# Substitutions in a nanobody against a PilZ domain-containing protein

The target is a PilZ domain-containing protein from Terriglobus roseus.

Target sequence: MADKFQHEPAQPQIRLQGFTHSQHAVLLPRLTRAIDVAGGWVLRRRVLSATAVELSIELQFPALPEIYGALLGCGLQLTRDSHHALSERCNCSLHMRPRRGTSSYLLIRLEVHFRPEPIQPLDPTRP

Starting nanobody, numbered sequentially along the chain: QVQLVESGGGLVQAGGSLRLSCAASGFTLSEYAVYWYRQAPGKEREWVAAIGVISDRTEYADSVKGRFTISRDNAKNTVYLQMNSLKPEDTAVYYCYVRTERKYWGQGTQVTVSA

In silico complex, binder last:
Amino acid sequence: MADKFQHEPAQPQIRLQGFTHSQHAVLLPRLTRAIDVAGGWVLRRRVLSATAVELSIELQFPALPEIYGALLGCGLQLTRDSHHALSERCNCSLHMRPRRGTSSYLLIRLEVHFRPEPIQPLDPTRP
Amino acid sequence: QVQLVESGGGLVQAGGSLRLSCAASGFTLSEYAVYWYRQAPGKEREWVAAIGVISDRTEYADSVKGRFTISRDNAKNTVYLQMNSLKPEDTAVYYCYVRTERKYWGQGTQVTVSA
């Protein structure tokens, strides 16, 4: 074996960011289940802060549109750059040529930011 | 250094039990989905069991369902494979495995089940 850590595989990475007003204890299990159903697999959950986690998700490239739908269906609000990255990669999956012996796996690193609901301003008609 | 070390293998009679351990150093196993694979001589490595990262959901290959149980002890940074009702067909080198951007395999532990 050439290296204990095995050098990184050739699979591409996509970095995504999104936020939610859902509680992390509600969203993360729902999101994981939706990802599993969509043909993805959560490899790692890393705590970034008190209000943010990172999920590492592996999928075969053709499953990317289903994964995109799963993220949206769980109510995760993705950044504009994240939407662009996903849309661009989904277009590529429709036009890819088969390559013998080439892995078509992707690794997504998704940051989920948990935000509280905005506090409504005091109503001046209330005591 | 990041390491996965399997232990608990050995020679056992058919119908017996063994518990394999996978101890991690250099990273925190509770952050990862963890997998057991096995490889019999002359055969391809095959998946056996997995334990998830968020809900500790467990999954098993059909050939081991009901006989094997994967579990984790986060305080010991260790994952276990309890193997009951062992059969000669279970003879293999057993590997634990973690994958993110990199693939981490343990060195393997031999399990031999005699008739």

Every structure and binding outcome here is computed, and none is measured.

## V53L+K103R

With V53L+K103R, predicted affinity falls sharply from that of the starting design, our first incumbent. The binder's V53, in CDR2, rests against target V42 and R44, while its K103, in CDR3, touches target P9. Both substitutions look conservative, yet the variant has no reliable modelled pose, so neither can be singled out.

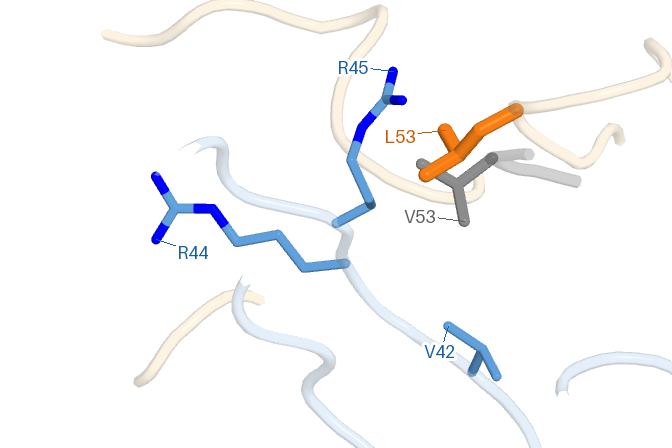
V53L is overlaid on the earlier pose near target V42, R44 and R45, with the old side chain gray, the new one orange and target residues blue. Only one of the repeated predictions is pictured each time, with dashes for its possible hydrogen bonds; the description keeps to bonds found in a majority of the models.

## V53L+I54L

Predicted affinity is much lower for V53L+I54L. The incumbent's I54 lies against target L28 and R45. Leucine moves the side-chain branch outward at both positions, which may spoil the fit, but no dependable pose emerges. V53L is suspect for appearing in both variants, though it is never tested alone.

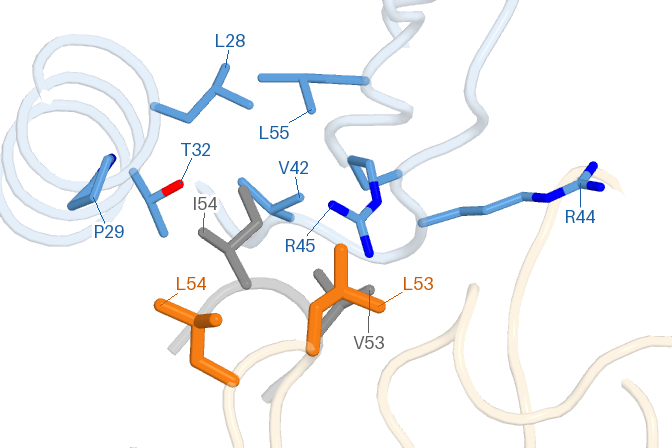
V53L+I54L is overlaid on the earlier pose near target L28, V42, R44 and R45.

## R99Y+T100L

R99Y+T100L brings a large fall in predicted affinity. In CDR3, R99 contacts target L43 and forms a salt bridge with E58, while T100 touches target R44. Tyrosine cannot supply that bridge, and leucine offers R44 no polar partner. Either could matter, but the variant's placement is too uncertain to tell.

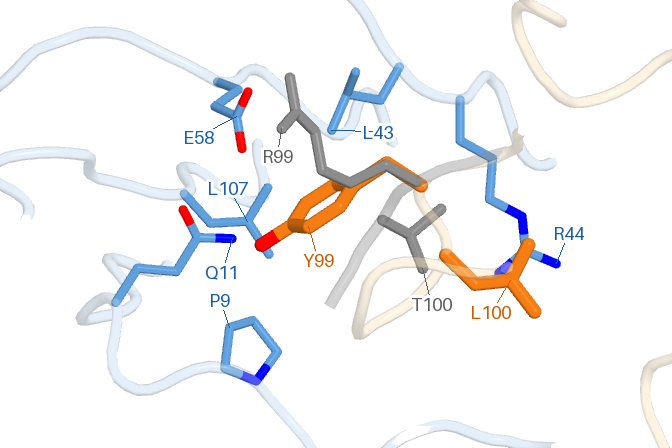
R99Y+T100L is overlaid on the earlier pose near target L43, R44 and E58.

## Y32A+Y104L

Predicted affinity falls steeply with Y32A+Y104L, and no trustworthy pose remains. The incumbent's Y32, in CDR1, lies against target R44 and hydrogen-bonds to it, whereas Y104 has no steady target contact. Losing the ring at 32 is the more direct explanation, although an indirect effect from 104 is possible.

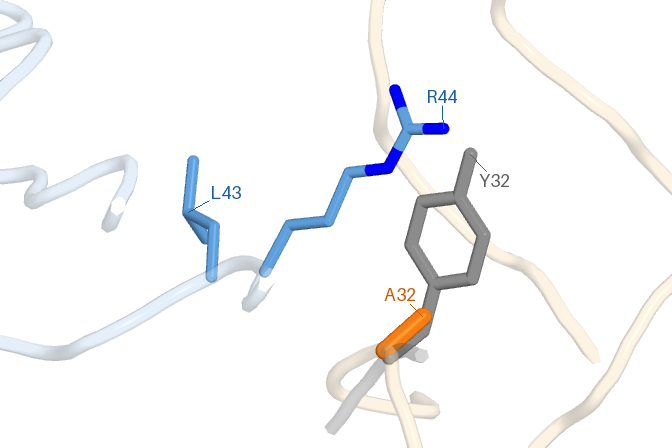
Y32A is shown beside target L43 and R44.

## E31D+Y35A

For E31D+Y35A, predicted affinity is lower. In CDR1, E31 makes a salt bridge with target R44 and a backbone hydrogen bond with target R45, while Y35 contacts and hydrogen-bonds to target W41. Aspartate shortens the acid's reach and alanine removes a ring. Without a credible pose, these possible costs cannot be separated.

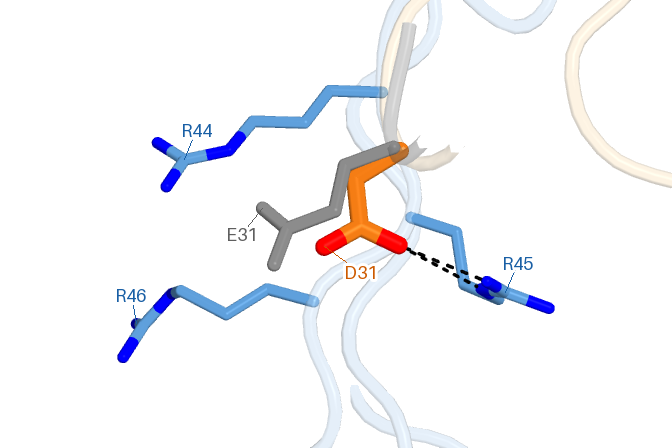
E31D is shown beside target R44, R45 and R46.

## Y32F+V53H+T100V

Y32F+V53H+T100V leaves predicted affinity far lower. All three original residues touch target R44. The variant removes two hydroxyls and puts a polar ring where valine meets target V42. Disturbing so many neighbours of one arginine may be costly, but the model gives no firm pose to check.

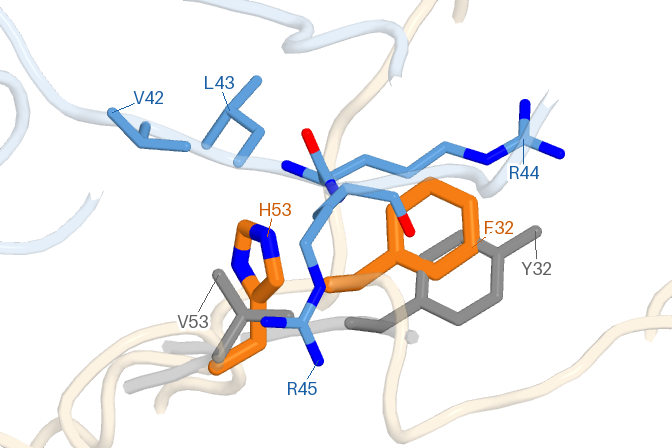
V53H and Y32F are shown near target V42, L43, R44 and R45.

## T100D+Y104F

Predicted affinity rises sharply with T100D+Y104F, which becomes the incumbent. D100 keeps threonine's contact with target R44 and adds salt bridges to both R44 and R109. Position 104 still has no steady target contact. Placing an acid between two arginines is the likely source of the gain, though the substitutions are not tested separately.

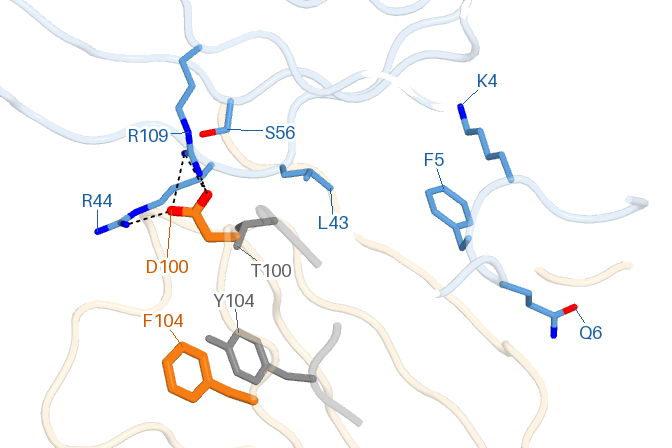
T100D+Y104F is shown with target residues including L43, R44 and R109.

## A33S+K103R

Predicted affinity is essentially unchanged by A33S+K103R, so the incumbent stays. In CDR1, S33 retains alanine's contacts with target W41 and L43 and adds a hydrogen bond to the V42 backbone. R103 keeps lysine's salt bridge with target E8 and also touches P9. However, binder A50 loses contact with W41, perhaps offsetting these additions.

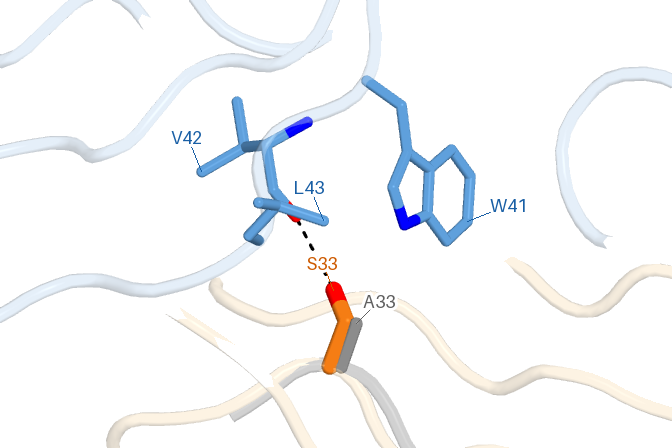
A33S is shown beside target W41, V42 and L43.

## A33V+Y97N

With A33V+Y97N, predicted affinity is much lower. V33 preserves alanine's contacts, and N97 in CDR3 gives up only a glancing touch on target E8. Elsewhere, binder A50 leaves target F5 and W41, and binder V53 leaves target V42, despite new contacts from binder E31 and R99. Valine's bulk may displace CDR2, or losing Y97 may change the nanobody's own packing.

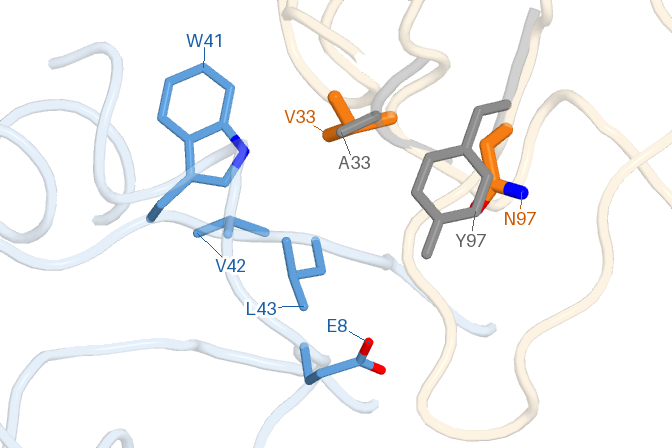
A33V+Y97N is shown with target E8, W41, V42 and L43.

## I54K+Y97Q+D100Y

Predicted affinity falls a long way for I54K+Y97Q+D100Y. Lysine brings positive charge to a site where I54 meets target L28, P29, T32 and R45. Tyrosine removes the acid that pairs with target R44 and R109, and Q97 replaces a ring that only grazes target E8. The charge changes look unfavourable, but no convincing pose is available to confirm this.

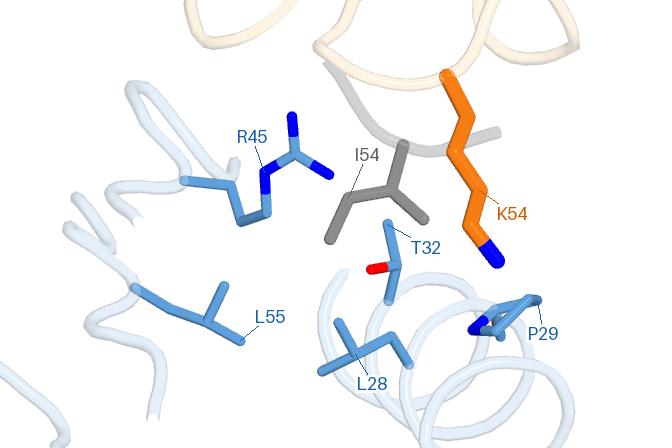
I54K is overlaid on the earlier pose near target L28, P29, T32 and R45.

## Y35F+E101I

Y35F+E101I gives higher predicted affinity and is carried forward. F35 loses the hydrogen bond to target W41, keeps contact with F5 and gains L43. In CDR3, I101 trades a salt bridge with target R109 for packing against it. Binder R99 also gains a hydrogen bond to target H7, and binder K103 touches P9. Nonpolar contact may repay the lost polar bonds, since even arginine has a hydrocarbon stem to lean on.

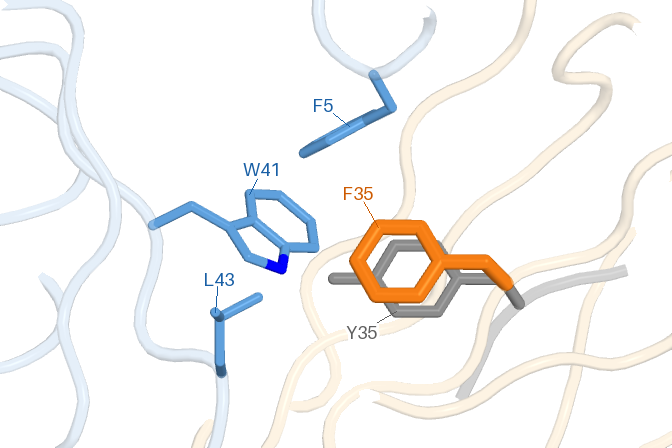
Y35F is shown among target F5, W41 and L43.

## E31Y+G52Y

Predicted affinity is far lower after E31Y+G52Y. Y31 keeps the backbone bond to target R45 and rests against that residue, but loses the R44 salt bridge. In CDR2, Y52 presses on target W41, which glycine only brushes. Binder A33 loses W41, and the framework's R45 and W47 lose backbone hydrogen bonds to target Q6. The ring at 52 may crowd this region.

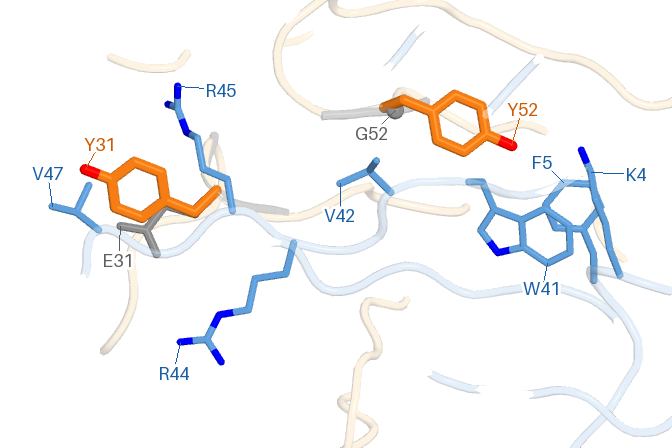
E31Y+G52Y is shown near target F5, W41, R44 and R45.

## Y32W+A33S+V34A

Predicted affinity rises with Y32W+A33S+V34A, making this variant the incumbent. W32 lies against target R44 without tyrosine's hydrogen bond, and its broad ring may suit the arginine's flat, charged end. S33 adds hydrogen bonds to target W41 and the V42 backbone, while position 34 makes no steady target contact before or after.

Binder E31 loses its R44 salt bridge, so that bridge appears dispensable here. Since A33S also occurs in a neutral variant, serine alone cannot be credited.

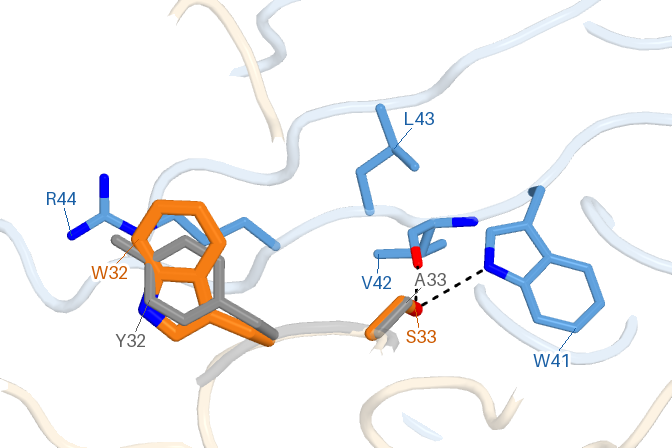
Y32W and A33S are shown beside target W41, V42, L43 and R44.

## V53W+S55L

V53W+S55L leaves predicted affinity about level and is not kept. W53 retains target V42, leaves R44 and reaches L28, R45 and L55. Binder L55 meets target P29, T32 and R33, where serine only skims T32 and D36. Meanwhile, binder I54 gains target P29 but loses L28 and R45, so the contacts seem largely redistributed. Tryptophan's tolerance also argues against size alone explaining the earlier losses involving position 53.

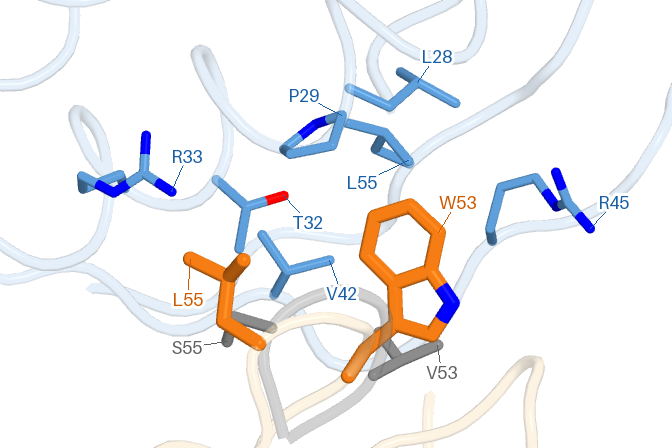
V53W+S55L is shown near target L28, P29, T32, V42 and R45.

## D100I+I101F

A large fall in predicted affinity follows D100I+I101F. I100 still touches target R44 but cannot form a salt bridge. F101 keeps target R109 and exchanges Q13 for P12, while binder I54 loses target L28. Binder E31 regains its bridge to R44, evidently without making up the loss. This supports a role for the acid at 100, though F101 may contribute to the fall.

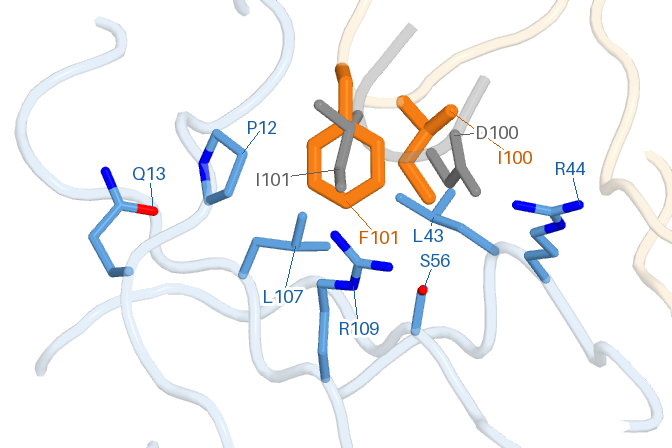
D100I+I101F is shown near target P12, Q13, R44 and R109.

## S33N+E59Y

Predicted affinity is lower with S33N+E59Y. N33 keeps the backbone bond to target L43 but loses serine's hydrogen bonds to W41 and V42. In CDR2, Y59 retains target F5 and W41 but leaves K4. The framework's W47 loses target D3 and K4, and its R45 loses the bond to target Q6. New contacts from binder E31 and F35 apparently do not offset this looser hold on the target's N-terminal segment.

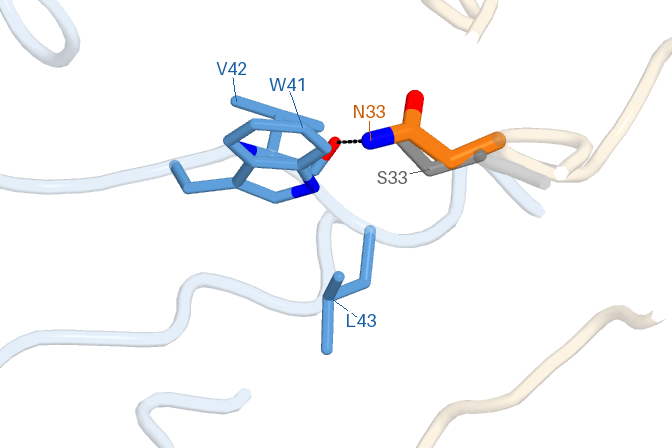
S33N is shown beside target W41, V42 and L43.

## The resulting design

The best design carries Y32W+A33S+V34A+Y35F+T100D+E101I+Y104F. Its predicted affinity is far higher than the starting design's, and its interface is modelled with confidence.

Final sequence: QVQLVESGGGLVQAGGSLRLSCAASGFTLSEWSAFWYRQAPGKEREWVAAIGVISDRTEYADSVKGRFTISRDNAKNTVYLQMNSLKPEDTAVYYCYVRDIRKFWGQGTQVTVSA

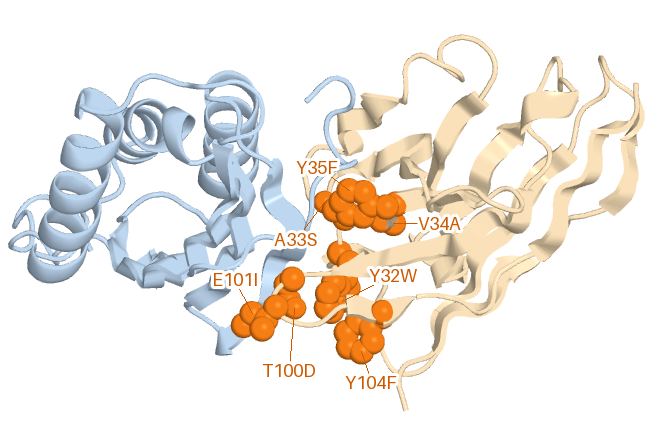
The final complex is shown with the target pale blue, the binder pale orange and side chains that differ from the start as orange spheres.

## What this target wants from a binder

The predictions favor a binder whose CDR1 runs along the target's W41–R45 strand, with backbone hydrogen bonds from positions 31 and 33 to target R45 and L43. They prefer a large aromatic at 32 and a small residue at 33, where serine can add hydrogen bonds. Around target R44, the best-supported choice is an acid at binder position 100, since every variant placing a hydrophobic or aromatic residue there has lower predicted affinity.

Nonpolar side chains suit other sites in the models: binder F35 against target F5 and L43, I101 against Q13 and R109, and V53 and I54 around V42 and L28. Binder R57 and R99 supply salt bridges to target D36 and E58. The framework's Y37, R45 and W47, together with binder E59, hold the target's D3–Q6 segment.

The predictions discourage stripping the ring from 32 or 35, adding bulk at 33 or 52, placing positive charge at 54, and removing the charge at 99 or 100. Every variant combines substitutions, so these preferences for individual positions remain inferences.